A tryptophan on a loop of the colicin M immunity protein marked one side of the binding site, with an arginine and an aspartate nearby. Beside it lay a β-sheet that offered a binder both an open edge and a face of aromatic, aliphatic and charged side chains.

Target sequence: MLLFFSGSEDKGPACYQVSDEQARTFVKNDYLQRMKRWDNDVQLLGTEIPKITWEKIERSLTDVEDEKTLLVPFKAEGPEGKRMYYGMYHCEEGYVEYAND

Starting binder sequence: SVVDVVERFLRENGLPVDDLIRRGRNVFRRFGIDPDDVEILEEEEEDGYLIVRLRANGKRWRLYIYRDEMRLERIS

A model of the two together, with the target as the first chain:
Amino acid sequence: MLLFFSGSEDKGPACYQVSDEQARTFVKNDYLQRMKRWDNDVQLLGTEIPKITWEKIERSLTDVEDEKTLLVPFKAEGPEGKRMYYGMYHCEEGYVEYAND
Amino acid sequence: SVVDVVERFLRENGLPVDDLIRRGRNVFRRFGIDPDDVEILEEEEEDGYLIVRLRANGKRWRLYIYRDEMRLERIS
């Protein structure tokens, strides 16, 4: 019996396999799509395409292989204002959840 | 509790309860908040979204949920 599985589609890379650049790219793309639905943030910044300044991604040295999320901090700035965000990137599951100051 | 409030909202809207509760707990814990030890200040529910204003760790927070999207905002 021949069975077809899409097992590789179930997971993205483990977080230790994701470079800072890859994580930031994923978060930026996700953020700009979600931003369009966050009317208050658009009004606060004055744009749907703010300038993004990346902050340091801190990684655990003791739990590298067990780390399931990367916290990707960034500042978004537009003509009307700026805001500090934290994108919680779930590497294998392939989504981002946000917090902000 | 905020978990009970969110769970009830998710069930009422036909959303994946266990998955989103797990994800929500992880978000709280990542930002140093015990999801079982928060004070609910206000709840607002309208047209498929839930906003819960909370006090935790001496600060005020806003949890926003719409479909499978969650966002935690520090107000103070």

The 76-residue minibinder laid its second helix across the sheet and paired its fourth strand with the edge, through backbone hydrogen bonds from its L72 and R74 to the target's Y98 and N100. Every structure and binding verdict here came from computation, not experiment. Each trial was compared with the baseline, the best design up to that point.

## Trial 1: R22N/V27Y

On the binder's second helix, R22 formed a salt bridge with target E93, and V27 rested against target M88 and E97. With R22N/V27Y, the model found binding less likely. It could not place the variant reliably; the lost charge, crowding by the tyrosine, or both may have been responsible.

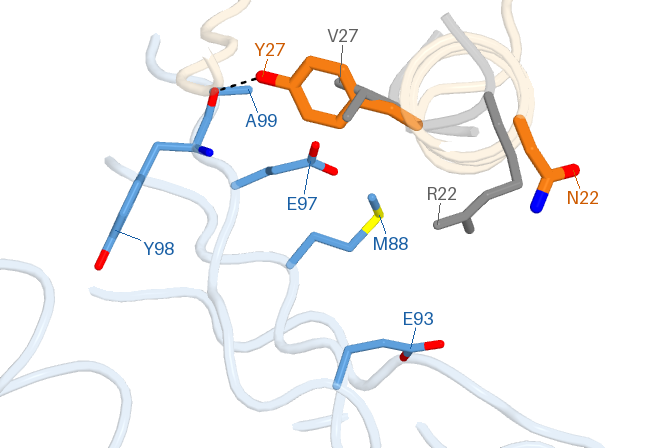
R22N/V27Y near target M88, E93 and E97, with old side chains in gray, new ones in orange and target residues in blue. Here and below, any dashes link polar atoms that lie close in one sampled model; the description keeps to bonds found in a majority of the models.

## Trial 2: M70I/E73S

On the binder's fourth strand, M70 grazed target E97 and Y98, while E73 paired with target R83 and leaned on N100. M70I/E73S was more likely to bind, by the model, and became the baseline. The isoleucine stayed peripheral, and the serine gave up the salt bridge for a hydrogen bond to target N100. A short polar group may suit that amide, though the two substitutions could not be credited separately.

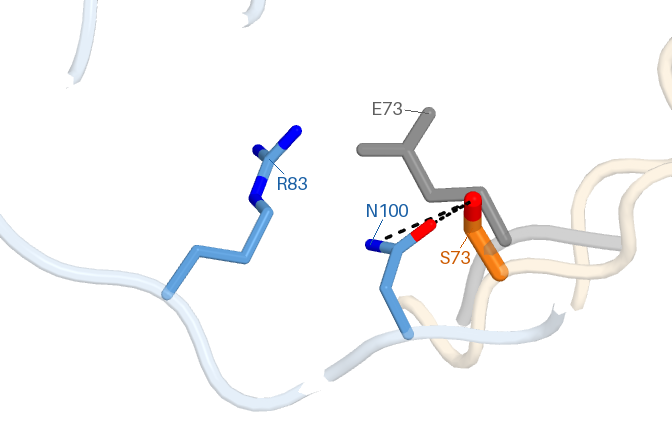
E73S beside target R83 and N100.

## Trial 3: R23Y/L72I

Binder R23 lay along target Y95 and formed a salt bridge with E97, while binder L72 supplied backbone pairing. R23Y/L72I made predicted binding far less likely. No dependable pose emerged. Tyrosine could not replace the charge, and branching at position 72 might also have disturbed local packing.

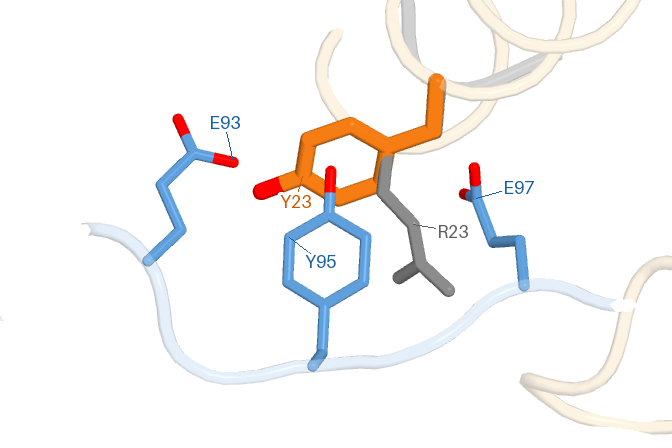
R23Y, laid onto the earlier design's pose, near target E93, Y95 and E97.

## Trial 4: E69W/I70Y

Binder E69 formed salt bridges with target R34 and R37 and a hydrogen bond to W38, the loop tryptophan; its neighbour I70 only brushed the target. The model rated E69W/I70Y much less likely to bind. The complex was too uncertain to interpret, but adjacent large rings plausibly fitted poorly where a carboxylate had met arginines.

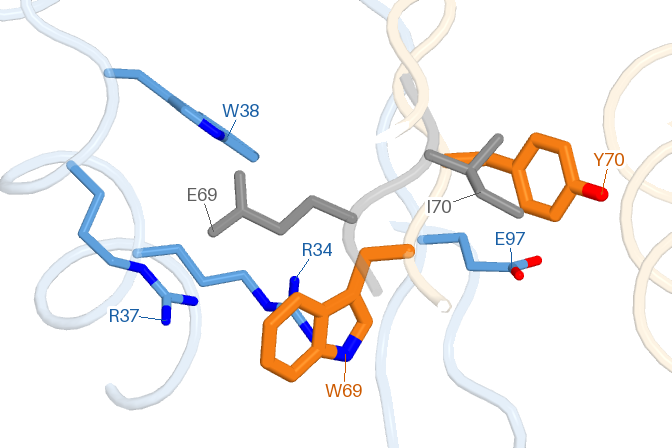
E69W/I70Y with target R34, R37, W38 and E97.

## Trial 5: I70A

I70A shortened a binder side chain that hardly reached target E97 and Y98. Binding became far less likely in the model, which gave no trustworthy placement. Such faint contacts did not explain the loss; perhaps isoleucine helped hold the strand in shape, as β-branched residues often do.

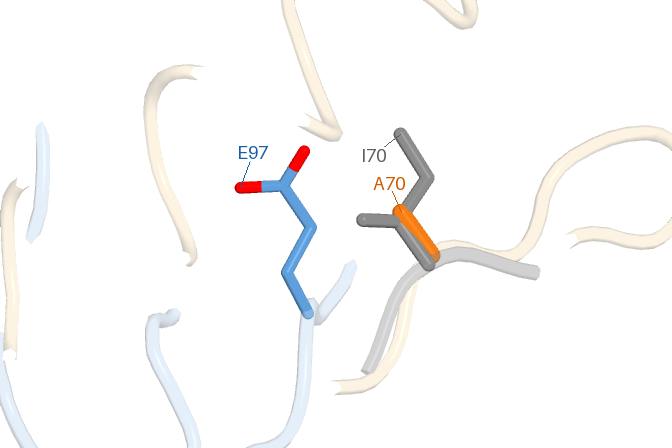
I70A near target E97.

## Trial 6: F31Y

F31Y added a hydroxyl to the binder ring that sat against target Y86 and A99. By the model, this variant was far less likely to bind. Its pose was unresolved, but the patch may have lacked either room or a hydrogen-bond partner for the hydroxyl.

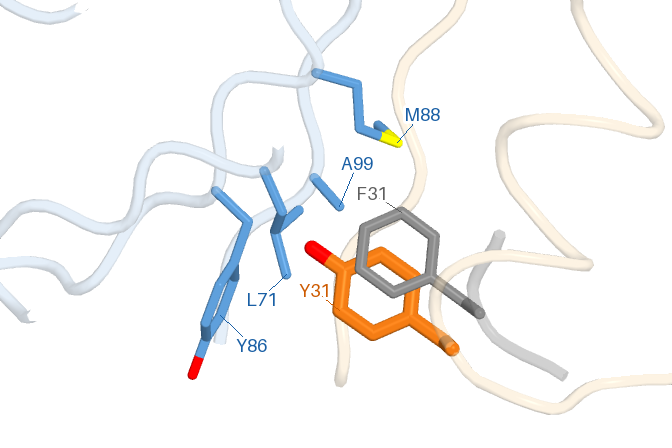
F31Y among target L71, Y86, M88 and A99.

## Trial 7: R23T/R71M

Binder R23 engaged target Y95 and E97. Binder R71 lay against target W38 and Y98, paired with D41 and hydrogen-bonded to N100, despite the like charge of target R83 nearby. R23T/R71M sharply lowered the modelled likelihood of binding. No clear arrangement remained, plausibly because neither replacement could complement the target's acidic groups.

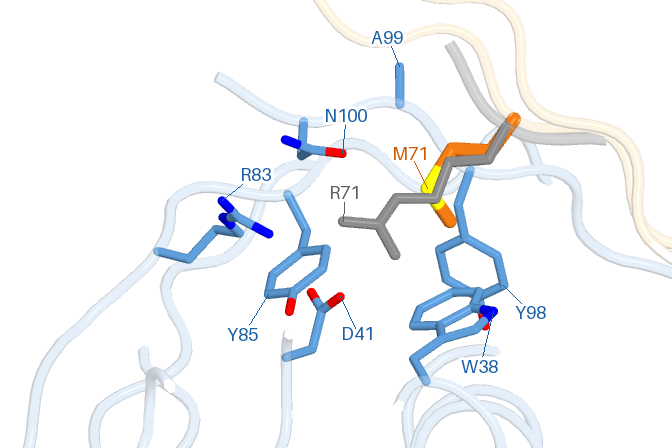
R71M, laid onto the earlier design's pose, near target W38, D41, R83, Y98 and N100.

## Trial 8: F31M

F31M put a flexible thioether in place of the binder ring on target Y86 and A99. The model judged it far more likely to bind, and it was carried forward. Methionine kept the same partners, while binder R74 gained packing against target D101. Together with the tyrosine result, this suggested a snug nonpolar patch that a pliable chain fitted better than a rigid ring.

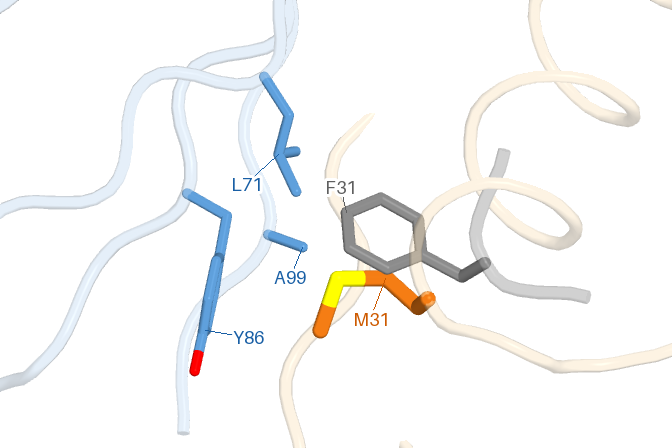
F31M against target L71, Y86 and A99.

## Trial 9: R30F/R71D

Binder R30 covered target L71 and M88, with a salt bridge to D66 and a hydrogen bond to T69; binder R71 still engaged target W38, D41 and N100. R30F/R71D came out much less likely to bind in the model, with no reliable pose. Placing an aspartate near target D41 probably turned attraction into repulsion, although the phenylalanine also removed polar groups.

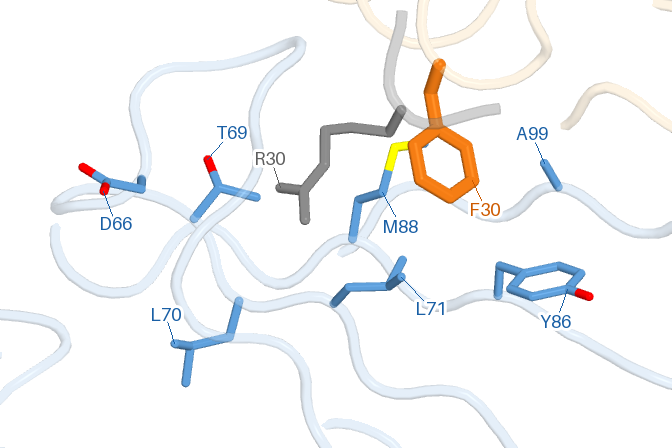
R30F near target D66, T69, L71 and M88.

## Trial 10: S73A

S73A removed the binder hydroxyl that hydrogen-bonded to target N100. Predicted binding became less likely. Alanine only skimmed that asparagine, which argued that the serine contributed through its hydrogen bond and not merely its small size.

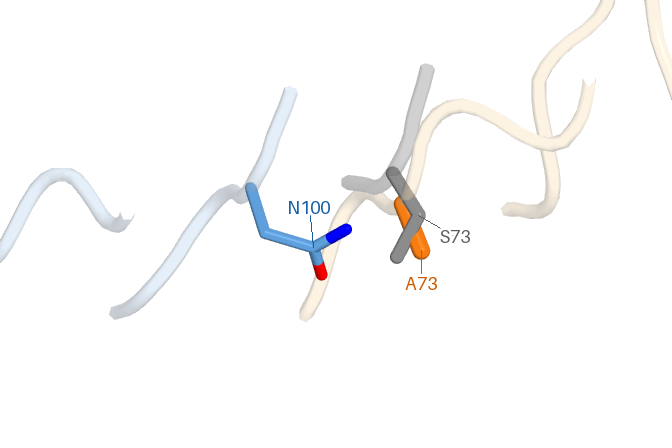
S73A beside target N100.

## Trial 11: I21L/V27L

On the binder's second helix, I21 had no persistent target contact, and V27 touched target M88 and E97. I21L/V27L was more likely to bind, by the model, and both substitutions entered the baseline. L21 remained out of contact, while L27 settled against target M88 and Y98. Leucine's longer reach to an aromatic partner was a plausible cause, but position 21 could have contributed.

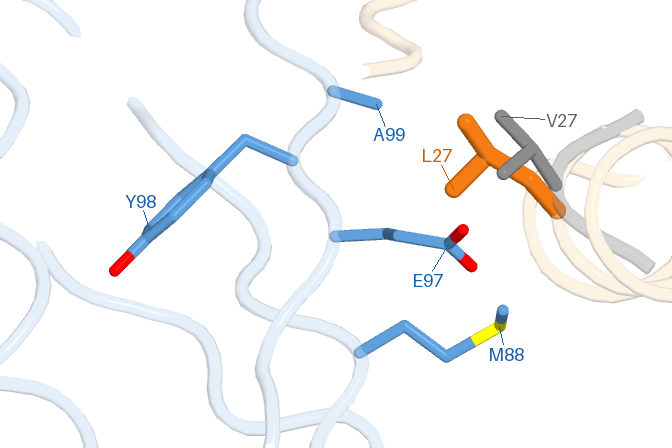
V27L with target M88, E97, Y98 and A99.

## Trial 12: E69Y

In this baseline, binder E69 hydrogen-bonded to target W38. The model considered E69Y less likely to bind. The ring lay against target R34 and W38, and binder R22 and N26 picked up target E65, but binder L27 lost target Y98. The added contacts apparently did not repay the lost hydrogen bond and altered helix packing.

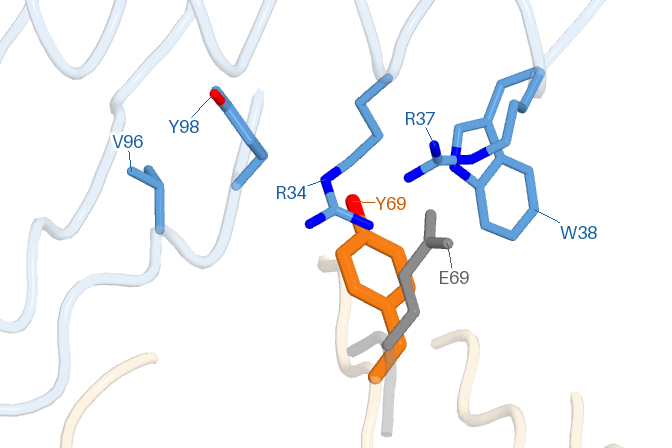
E69Y near target R34, R37 and W38.

## Trial 13: V5A

V5A trimmed a residue on the binder's first helix that had no lasting contact with the target. The modelled likelihood of binding was essentially unchanged, so the baseline stood. Alanine also stayed clear of the target, and the binder seemed to tolerate the smaller side chain.

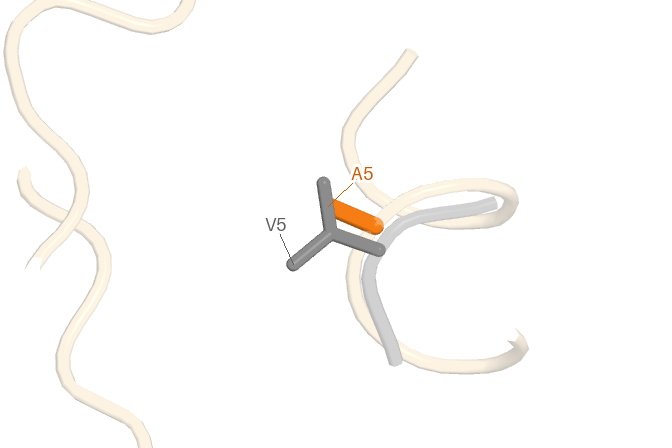
V5A, with no target residue close enough to be drawn.

## Trial 14: I70L

I70L moved the branch point of the binder side chain at the fringe of target E97 and Y98. The variant was about as likely to bind, by the model, and isoleucine was retained. Leucine made the same glancing contacts. Set against alanine, it suggested that aliphatic bulk mattered here more than β-branching.

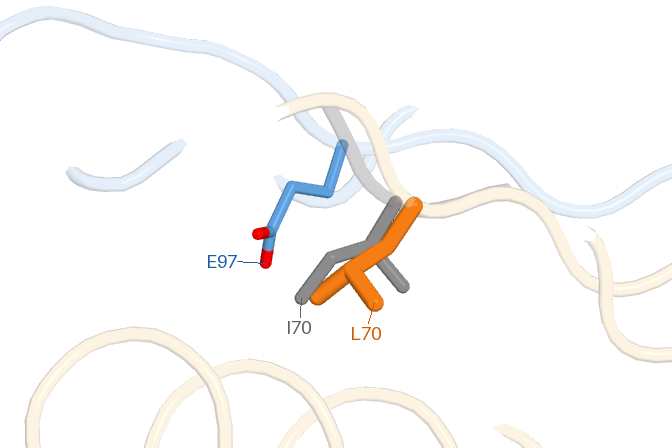
I70L near target E97.

## Trial 15: R23Y/L72W

Binder R23 hydrogen-bonded to target Y95 and paired with E97, while binder L72 held the backbone of target Y98 and N100. R23Y/L72W left the design far less likely to bind in the model. Its placement was uncertain. Losing the arginine was again a plausible cause, but the bulky tryptophan could also have disrupted the strand.

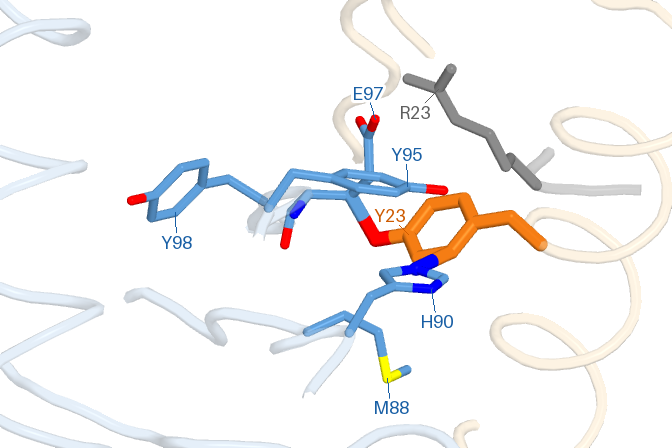
R23Y among target M88, H90, Y95 and E97.

## Trial 16: L27Y/L72I

Binder L27 rested on target M88 and Y98, and binder L72 paired with the sheet edge. For L27Y/L72I, the model made binding much less likely and offered no convincing pose. Tyrosine may have been too large to sit between helix and sheet, though neither substitution was tested alone.

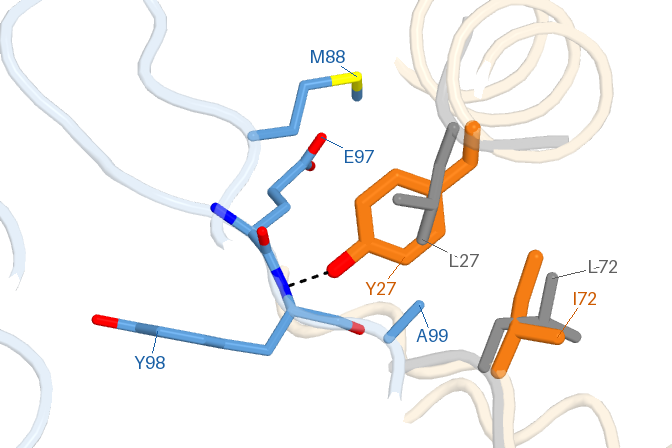
L27Y/L72I with target M88, E97, Y98 and A99.

## Trial 17: L10V/I70A

L10, on the binder's first helix, made no stable target contact, and I70 lightly touched target E97 and Y98. L10V/I70A was far less likely to bind, by the model. Contacts at both positions were unchanged, but binder L27 lost target Y98, while binder E69 gained a salt bridge to target R34. Since I70A had been costly alone, it was the likelier culprit, perhaps through weaker support of the binding surface.

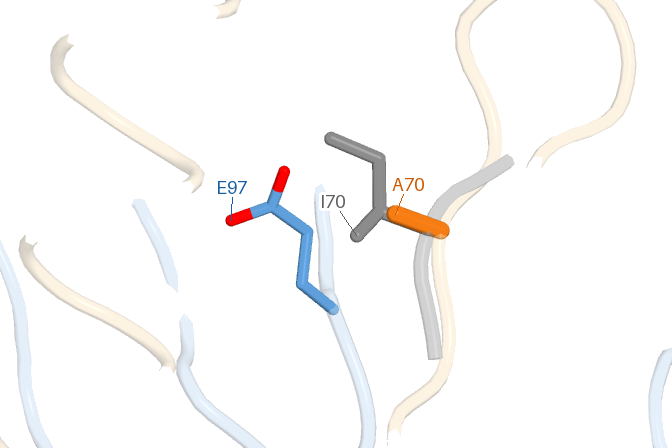
I70A beside target E97.

## Trial 18: R30K

Binder R30 now lay across target L71 and M88 without its earlier polar contacts. R30K made no appreciable difference to the predicted likelihood of binding and was not adopted. Lysine covered the same residues, suggesting that a long aliphatic stem with a positive tip was sufficient.

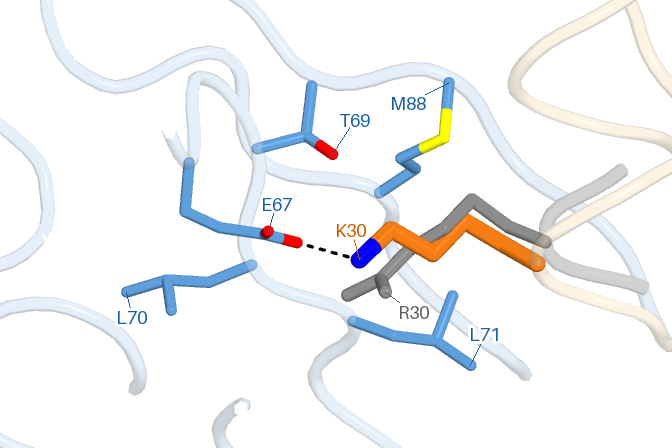
R30K near target T69, L71 and M88.

## Trial 19: L27I/S73D

Binder L27 contacted target M88 and Y98, and binder S73 hydrogen-bonded to target N100. The model found L27I/S73D less likely to bind. Isoleucine reverted to valine's partners, target M88 and E97. The aspartate kept a hydrogen bond to target N100, but binder R71 lost its own. These shifts apparently outweighed new contacts from binder K59 and W61 to target D101, and from binder E69 to target R34; either substitution could have been responsible.

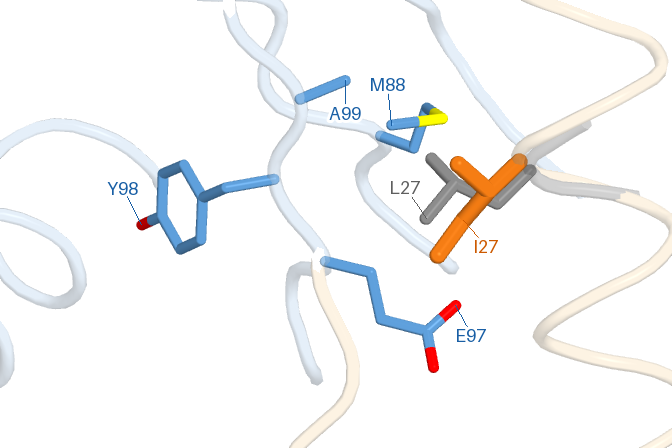
L27I with target M88, E97, Y98 and A99.

## The final design and what the target wants

The best design came from trial 11 and carried I21L/V27L/F31M/M70I/E73S. By the model, it was far more likely to bind than the start, and its interface was confidently predicted.

Final binder sequence: SVVDVVERFLRENGLPVDDLLRRGRNLFRRMGIDPDDVEILEEEEEDGYLIVRLRANGKRWRLYIYRDEIRLSRIS

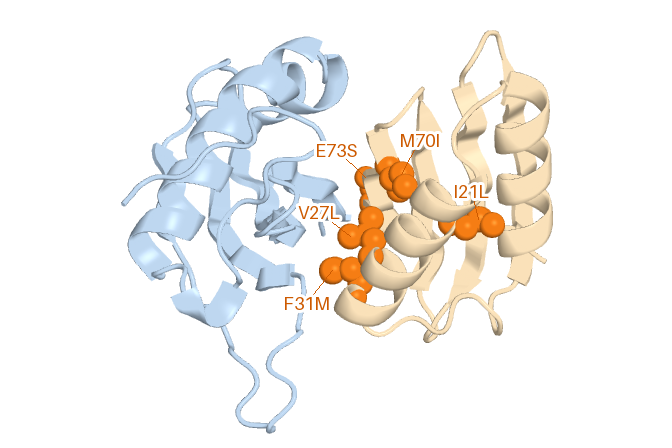
The final complex, with the target in pale blue, the binder in pale orange and side chains that differ from the start as orange spheres.

On the binder's helix, the predictions favored flexible, nonpolar methionine at 31 against target Y86 and A99, the clearest gain from a single substitution. Leucine appeared to suit 27, reaching target M88 and Y98, and either arginine or lysine served at 30, over target L71 and M88. Arginine at 23 complemented target Y95 and E97, although it was never replaced alone.

Along the binder's strand, the favored designs kept backbone pairing through L72 and R74, whose side chain also met target D101. They had glutamate at 69 for target W38, a medium-sized aliphatic residue at 70, arginine at 71 for target W38 and D41, and a small hydroxyl at 73 for target N100.

Single substitutions argued against tyrosine at binder positions 31 and 69, and alanine at 70 and 73. Paired substitutions cautioned, less decisively, against aromatics at 23, 27, 30, 70 and 72, isoleucine at 72, and removing the positive charge at 71. Overall, the predictions favored adaptable aliphatic packing on the sheet face and well-matched polar partners along its edge over added aromatic bulk.